Side-chain changes in a nanobody designed against a Tsi6 family immunity protein

The target is a Tsi6 family immunity protein from Vandammella animalimorsus, possibly one domain of it: MIIEDLLTAIAKAKEMTEFRLNVNRNYGVYIHAKEQLENMQDAVAGKISIDGLVIDIGIMAVKELEASDPEYADALSLAAYLFKQWFSRMS

The starting nanobody, numbered sequentially along the chain: EVQLVESGGGLVQPGGSLRLSCAASGRTISTVNMGWYRQAPGKGRELVAGIIGTFGSTGYADSVKGRFTISRDNAKNTLYLQMNSLRPEDTAVYYCAFESFRRYGGTIDVDFYWGQGTLVTVSS

In silico complex, binder last:
């Protein structure tokens, strides 16, 4: 149940990220968000180890996006929050 | 209910110009993230131009940069694509799209709404 909410949040944030990357392929914030969301998805799927995995997308969203793109910042923050909840329950 | 209606397509000679319009209804578009996409026969749909964020930052595919301009008229609730110096390679169905976002407490709903498209043919 919680994992389904997490996977949905990741998928929605990825869709928003892809649209933004199509508009500006070179913006480092969007590239970083894509990488982090892919890592989160792969960790949940068991494709990569969670050992040493660092997710800072929520901090980045507040610092870089909250004023300019608040809906996207909200989507990234939700995905990061749910991932941290999932991660803590795994340990 | 949100609807997008594209218009302004047609047949034009190489080097010509067209202005595409996307009239939106059911929702104010003034701060909404939007884009123009195109799909040539036998190819995938690709972003041509987009407008993002509170400040209306714009971006373009490399193939159209310097020739196409995306703009938004908030009073008319309409998105435009000005296409100059058209080439045969620009022949495609052009679609308007916008990103819809809703927050329901702890969940987020994101959808992309698409128009039906308008055909642009660039040929001698």
């Amino acid at each position: 149940m919680i994992i389904e909410d997490l996977l949905t949040a990741i998928a929605k944030a990825k869709e928003m990220t892809e649209f933004r990357l199509n508009v500006n392929r070179n913006y480092g914030v969007y590239i970083h968000a894509k990488e982090q969301l892919e890592n989160m998805q792969d960790a949940v799927a068991g494709k990569i180890s969670i050992d040493g995995l660092v997710i800072d997308i929520g901090i980045m969203a507040v610092k870089e996006l909250e004023a300019s793109d608040p809906e996207y910042a909200d989507a990234l923050s939700l995905a990061a929050y749910l991932f941290k909840q999932w991660f803590s329950r795994m340990s | 209910e949100v609807q997008l209606v594209e218009s302004g397509g047609g047949l034009v000679q190489p080097g010509g110009s067209l202005r595409l319009s996307c009239a939106a209804s059911g929702r104010t578009i003034s701060t909404v993230n939007m884009g123009w996409y195109r799909q040539a026969p036998g190819k995938g749909r690709e972003l041509v131009a987009g407008i993002i964020g509170t400040f209306g930052s714009t971006g373009y595919a490399d193939s159209v940069k310097g020739r196409f301009t995306i703009s938004r008229d908030n009073a008319k609730n309409t998105l435009y694509l000005q296409m100059n110096s058209l080439r045969p390679e620009d022949t495609a169905v052009y679609y308007c799209a916008f990103e819809s976002f809703r927050r329901y407490g702890g969940t987020i709903d994101v959808d992309f709404y698409w128009g039906q498209g308008t055909l642009v043919t660039v040929s001698s």

Every structure and binding outcome described here comes from computational prediction, not from measurement.

The first variant, V110I in CDR3, is predicted to bind far more weakly than the starting design. The binder's Val110 rests against the target's Lys12 and Met16 and makes a backbone hydrogen bond to Lys12. With isoleucine, no reliable binding arrangement emerges. The side chain grows by only one carbon, which suggests there is little spare room against this helix.

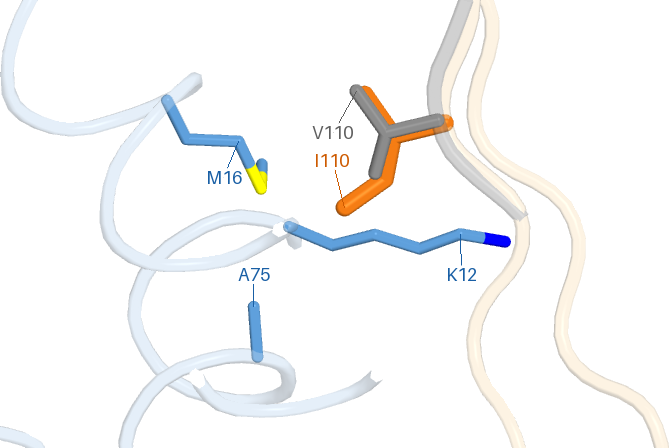
V110I beside target Lys12, Met16 and Ala75, with the old side chain gray, the new one orange and target residues blue. In every panel, a dashed line is a polar contact in that particular model; a bond that most other predictions lack is treated as absent in the text.

G53D, in CDR2, is expected to reduce affinity sharply. The binder's Gly53 only grazes the target's Ser68, and the aspartate variant cannot be placed with confidence. Glycine may provide backbone freedom or clearance that a charged side chain takes away. The starting design remains the current lead.

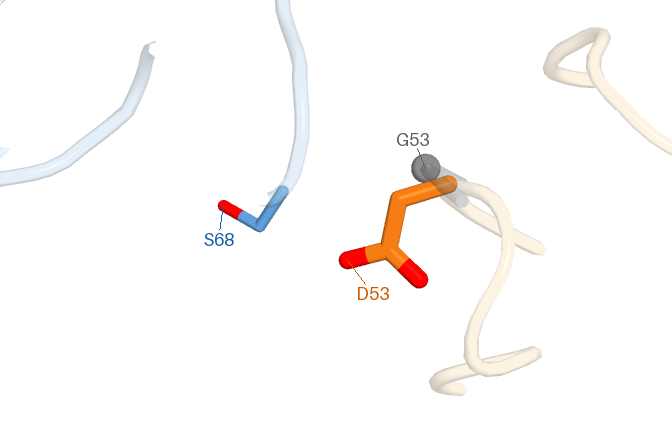
G53D with the target's Ser68.

With N33A in CDR1, predicted affinity is higher. Both asparagine and alanine lie against the target's Phe19, but alanine spares that aromatic ring a polar amide, probably a better match. CDR3 also gains contacts: its Phe101 reaches the target's Ala75, and its Arg103 now leans on the target's Asp74 as well as pairing with its charge. This variant becomes the current lead.

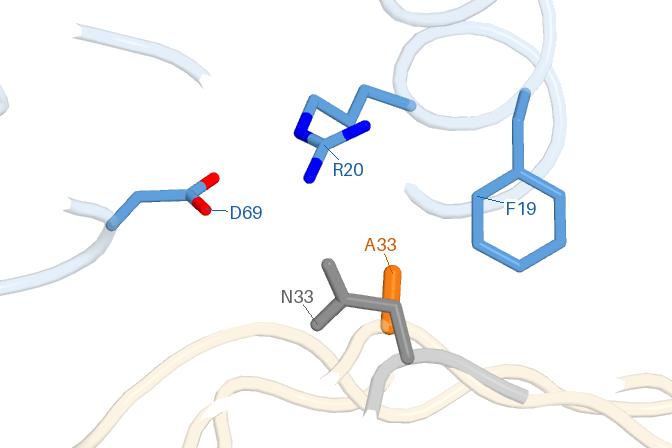
N33A near the target's Phe19, Arg20 and Asp69.

Combining R27Y and A33I in CDR1 with I52L in CDR2 is predicted to be very damaging. In the current lead, the binder's Arg27 forms a salt bridge with the target's Glu71, Ala33 meets Phe19, and Ile52 covers Phe19, Arg20 and Val23. The variant has no dependable pose. Losing the charge pair and crowding Phe19 are both plausible causes, and they cannot be separated here.

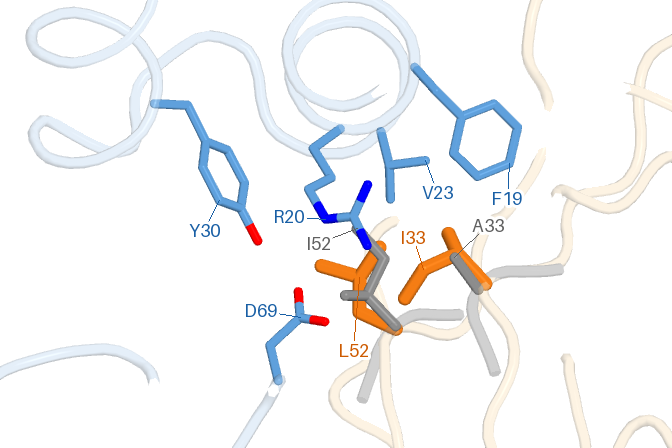
I52L and A33I among the target's Phe19, Arg20, Val23, Tyr30 and Asp69.

The combination A33D, G59L and R103I is also expected to hurt severely. It puts a charge where the binder faces the target's Phe19, adds bulk at a CDR2 glycine that skims Val23, and removes the arginine that pairs with Asp74 and lies along Leu78. The complex is no longer modelled convincingly, and any of these could be responsible.

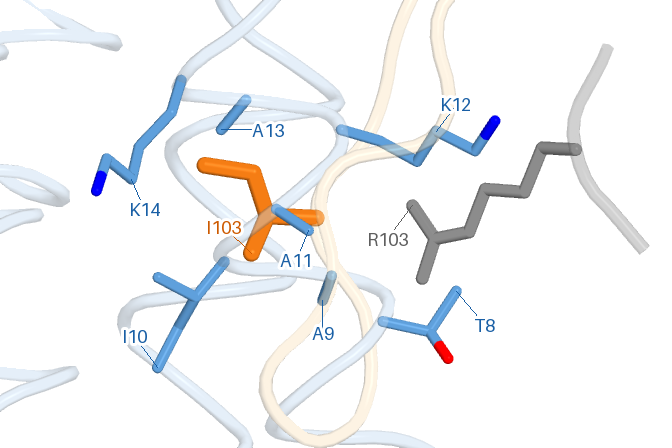
R103I in the variant laid onto the earlier design's pose, with target residues Thr8 through Lys14.

For G59D alone, predicted affinity is much lower. The binder's Gly59 makes only glancing contact with the target's Val23, and aspartate leaves the binding orientation unresolved. A carboxylate beside a hydrophobic valine is likely a poor fit, though any larger side chain might struggle here.

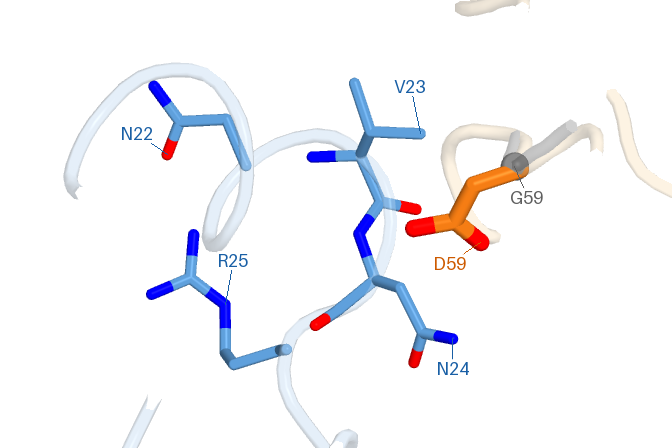
G59D in the variant laid onto the earlier design's pose, with the target's Asn22, Val23, Asn24 and Arg25.

G106L, in CDR3, is expected to enhance affinity. The binder's Gly106 sits at the fringe of the target's Asp5, Leu78 and Leu82, whereas leucine settles against Tyr81 and Leu82. This glycine apparently leaves a hydrophobic stretch of helix uncovered, and a branched nonpolar side chain can make use of it. Leu106 joins Ala33 in the current lead.

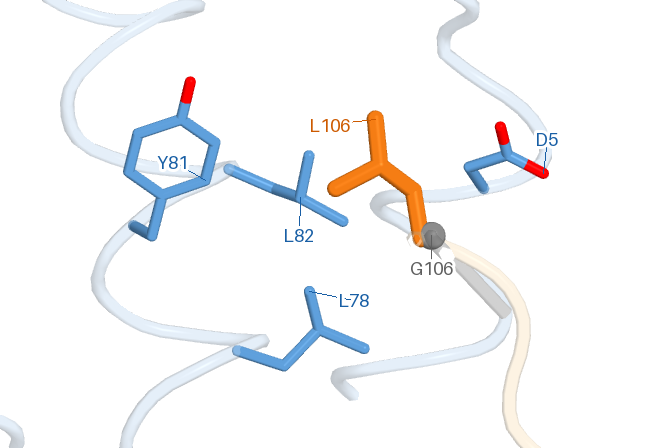
G106L with the target's Asp5, Leu78, Tyr81 and Leu82.

F112L, also in CDR3, is predicted to be tolerated, with essentially no change in affinity. The binder's Phe112 lies against the target's Phe19, and the smaller leucine keeps no consistent contact. Meanwhile a salt bridge appears between binder Asp62 and target Arg25. Either that compensates or the aromatic contact contributes little. The current lead keeps Phe112.

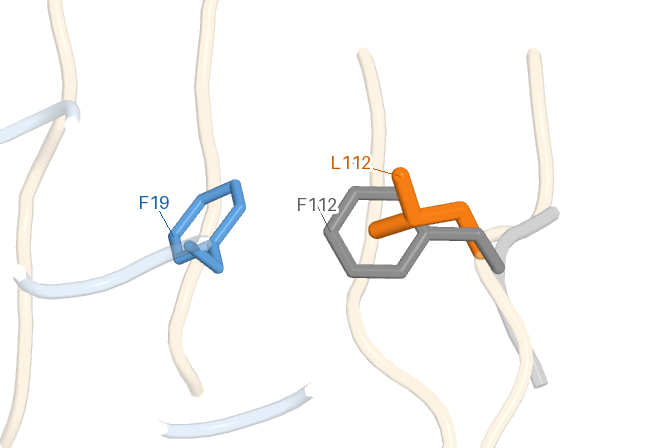
F112L with the target's Phe19.

A variant with G53S, F101P and V110I is predicted to bind far more weakly. The new Ser53 hydrogen-bonds to the backbone of the target's Ser68, but neighboring binder Thr54 loses its packing there and its bond to the backbone of Ala67. Pro101 keeps the target's Met16 and Glu71 while giving up Asp74 and Ala75. Ile110 still touches Lys12 and Met16 but lacks the backbone hydrogen bond, and binder Phe112 leaves Phe19. V110I was already unfavorable alone, so the cost of the other replacements is uncertain.

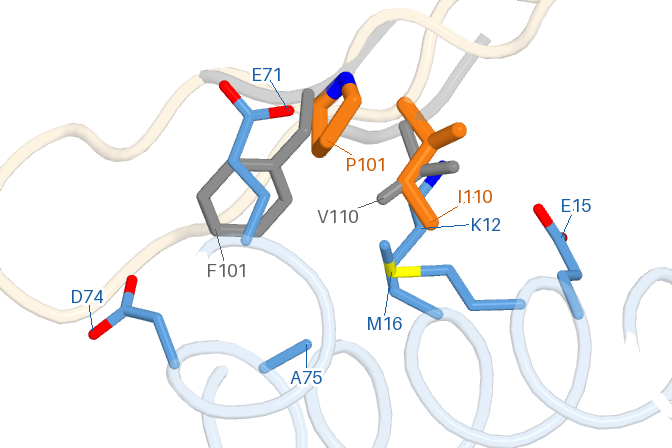
F101P and V110I with the target's Lys12, Glu15, Met16, Glu71, Asp74 and Ala75.

The single replacement R103G is expected to hurt greatly. Glycine removes both the binder's salt bridge to the target's Asp74 and the long side chain lying against Asp74 and Leu78, and no trustworthy complex results. This points to Arg103 as an anchor for CDR3, although added loop flexibility could contribute too.

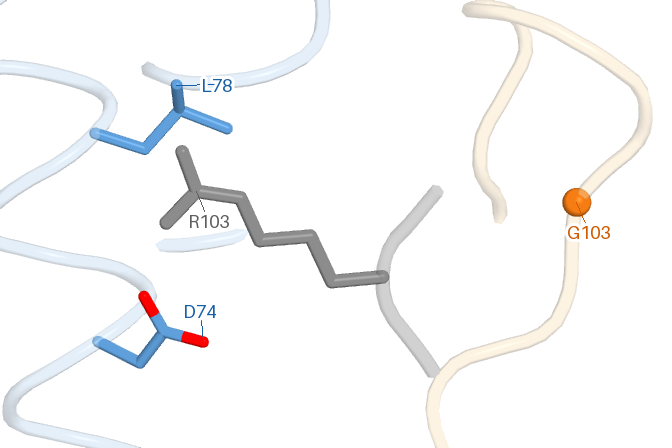
R103G in the variant laid onto the earlier design's pose, with the target's Asp74 and Leu78.

Predicted affinity is far lower when G59Q, R103K and I108L are made together. Glutamine adds bulk near the target's Val23, and lysine keeps the positive charge but lacks the flat guanidinium group that faces Asp74. Leucine shifts the branching of the binder's Ile108, which fits against the target's Ala9, Lys12, Ala75 and Leu78. With the pose uncertain and several changes at once, this does not establish whether lysine alone could serve.

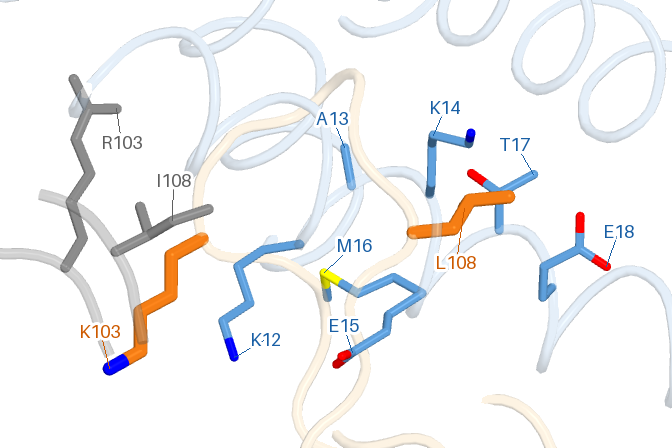
I108L and R103K in the variant laid onto the earlier design's pose, with target residues Lys12 through Glu18.

R103F is predicted to be highly damaging. Phenylalanine could in principle cover the target's Leu78, but it cannot form a salt bridge with Asp74, and the variant finds no well-defined placement. Taken with the glycine result, this suggests that bulk cannot substitute for arginine's charge and shape.

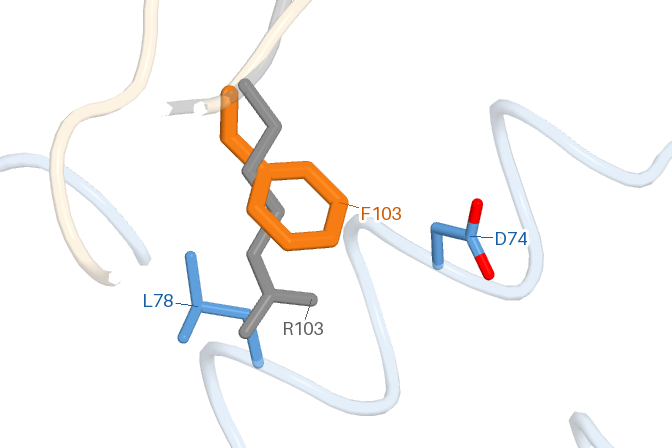
R103F with the target's Asp74 and Leu78.

With G35V in CDR1, the binder is predicted to bind more weakly. Glycine only brushes the target's Phe19, while valine contacts it directly, as binder Glu99 now does too. However, the binder's Tyr37 and Ile52 lose Phe19, and its Leu47 loses the target's Asn22. Valine seems to occupy space the ring needs in order to nestle among those residues. Gly35 stays.

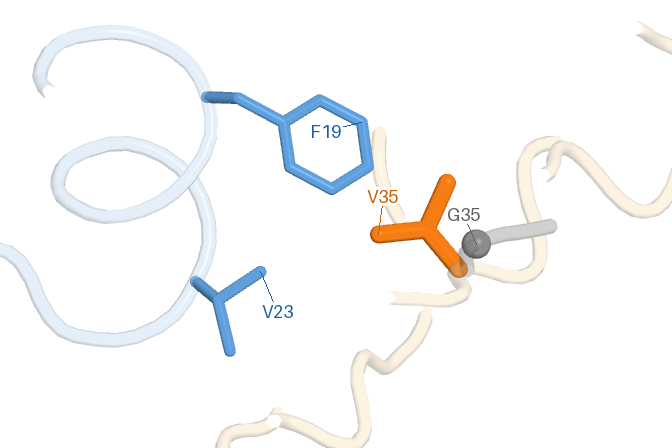
G35V with the target's Phe19 and Val23.

T31S in CDR1, together with F101Y and D109S in CDR3, is predicted to be advantageous. The binder's Tyr101 keeps the phenylalanine's contacts with the target's Met16, Glu71, Asp74 and Ala75, and adds a hydrogen bond to Asp74. Position 31 has no lasting target contact before or after, and Ser109 gives up the aspartate's faint contact with Lys12. A hydroxyl reaching an acidic residue is an attractive explanation, but no variant isolates it. All three replacements enter the current lead.

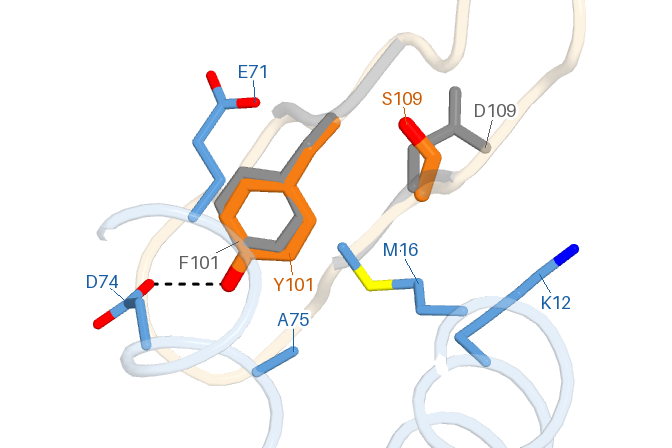
F101Y and D109S with the target's Lys12, Met16, Glu71, Asp74 and Ala75.

S57V, in CDR2, leaves predicted affinity about the same. Neither serine nor valine engages the target consistently, so the added hydrophobic surface probably has nothing to cover. The replacement is not carried forward.

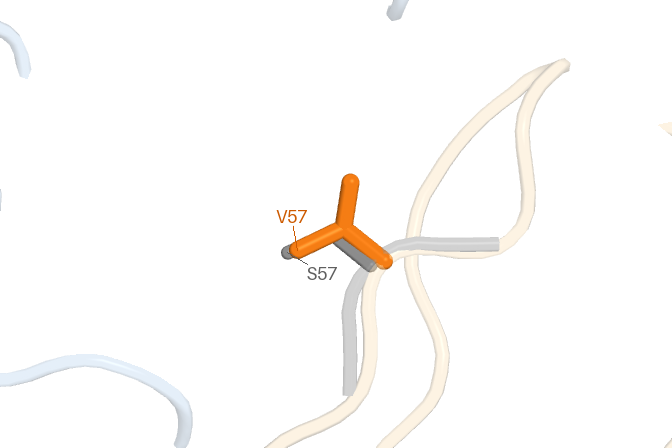
S57V, with no target residue close enough to be drawn.

F55S, in the same loop, is expected to be neutral. Serine maintains the binder's contact with the target's Ser68 and adds a hydrogen bond between their backbones. Binder Thr54 loses its packing on Ser68 and its bond to Ala67, while Ile52 trades the target's Phe19 for Tyr30. These shifts seem to balance, implying that the ring is dispensable. The current lead retains Phe55.

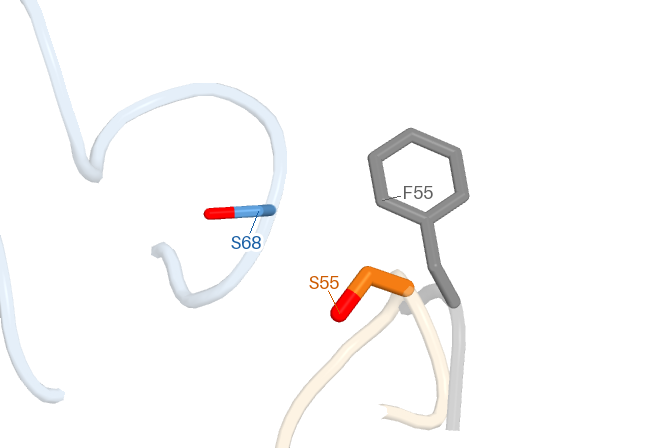
F55S with the target's Ser68.

Together, R27F, I52V and V110A are expected to reduce affinity. The binder's Phe27 loses the salt bridge to the target's Glu71 and finds no replacement partner. Val52 and Ala110 preserve their predecessors' contacts, including the backbone bond to Lys12, though with smaller side chains. Elsewhere, binder Leu47 moves from the target's Val23 to Phe19, and binder Asp111 pairs with Lys12. The lost Glu71 bridge or looser packing could explain the decline, and the variant is set aside.

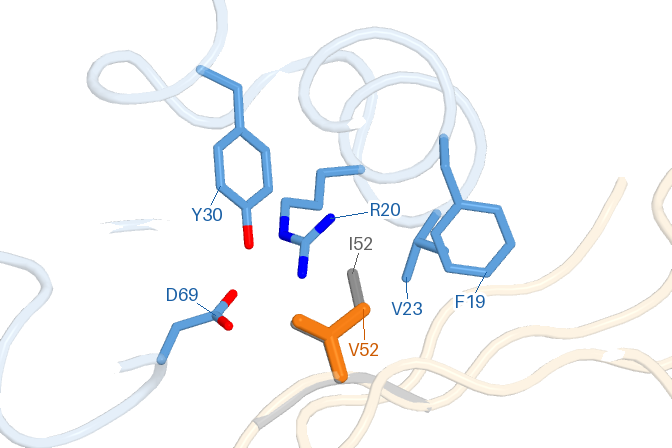
I52V with the target's Phe19, Arg20, Val23, Tyr30 and Asp69.

When G53D is tried on the current lead, predicted affinity is lower, though less drastically than on the starting design. This time the complex holds together: binder Asp53 presses against the target's Ser68 and Ile52 reaches Tyr30, but Thr54 loses its hydrogen bond to the backbone of Ala67. That bond also disappeared in the variant containing Ser53, so a side chain here may displace the loop. Gly53 is kept.

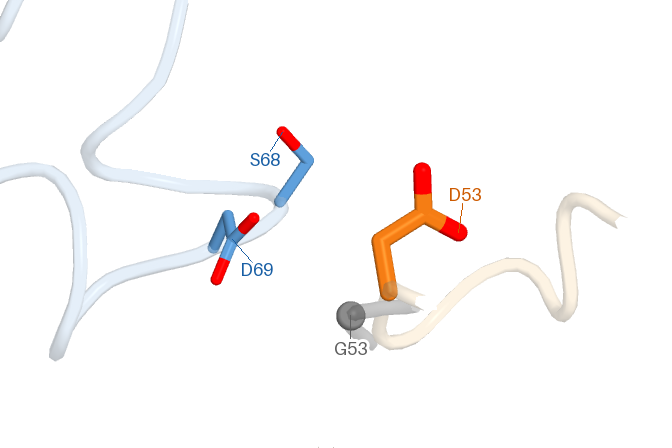
G53D with the target's Ser68 and Asp69.

The best design overall carries T31S, N33A, F101Y, G106L and D109S. It has a confidently modelled interface and is predicted to bind far more tightly than the starting nanobody.

Its sequence: EVQLVESGGGLVQPGGSLRLSCAASGRTISSVAMGWYRQAPGKGRELVAGIIGTFGSTGYADSVKGRFTISRDNAKNTLYLQMNSLRPEDTAVYYCAFESYRRYGLTISVDFYWGQGTLVTVSS

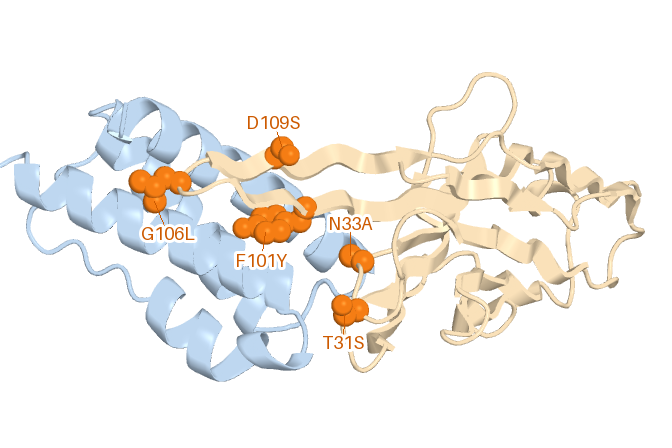
The final complex, with the target pale blue, the binder pale orange and side chains that differ from the start shown as orange spheres.

The predictions favor a binder that gives the target's Phe19 a nonpolar seat with enough room: a small alanine at binder position 33 and glycine at 35, with Tyr37 and Ile52 around the ring and Leu47 covering the target's nearby Asn22 and Val23. In CDR3, they favor arginine at 103 against the target's Asp74 and Leu78, an aromatic residue at 101 (tyrosine in the best design), and leucine at 106 over Tyr81 and Leu82. Valine at 110 suits the space by Lys12 and Met16.

The best design also retains salt bridges from binder Arg27 to target Glu71 and from binder Glu99 to target Arg20, hydrogen bonds from Thr54 to the backbone at Ala67 and Ser68, and Ile108 against Ala9 and Lys12, though none of these binder residues is tested alone. Positions 55, 57 and 112 each accept the one replacement tried with little predicted effect.

The changes to avoid, going by the predictions, are replacing Arg103, enlarging Val110 to isoleucine, and adding side chains at Gly35, Gly53 or Gly59. Filling a glycine position is favored at 106, where an open hydrophobic surface lies within reach, and disfavored where the new side chain appears to disturb contacts its neighbors already make.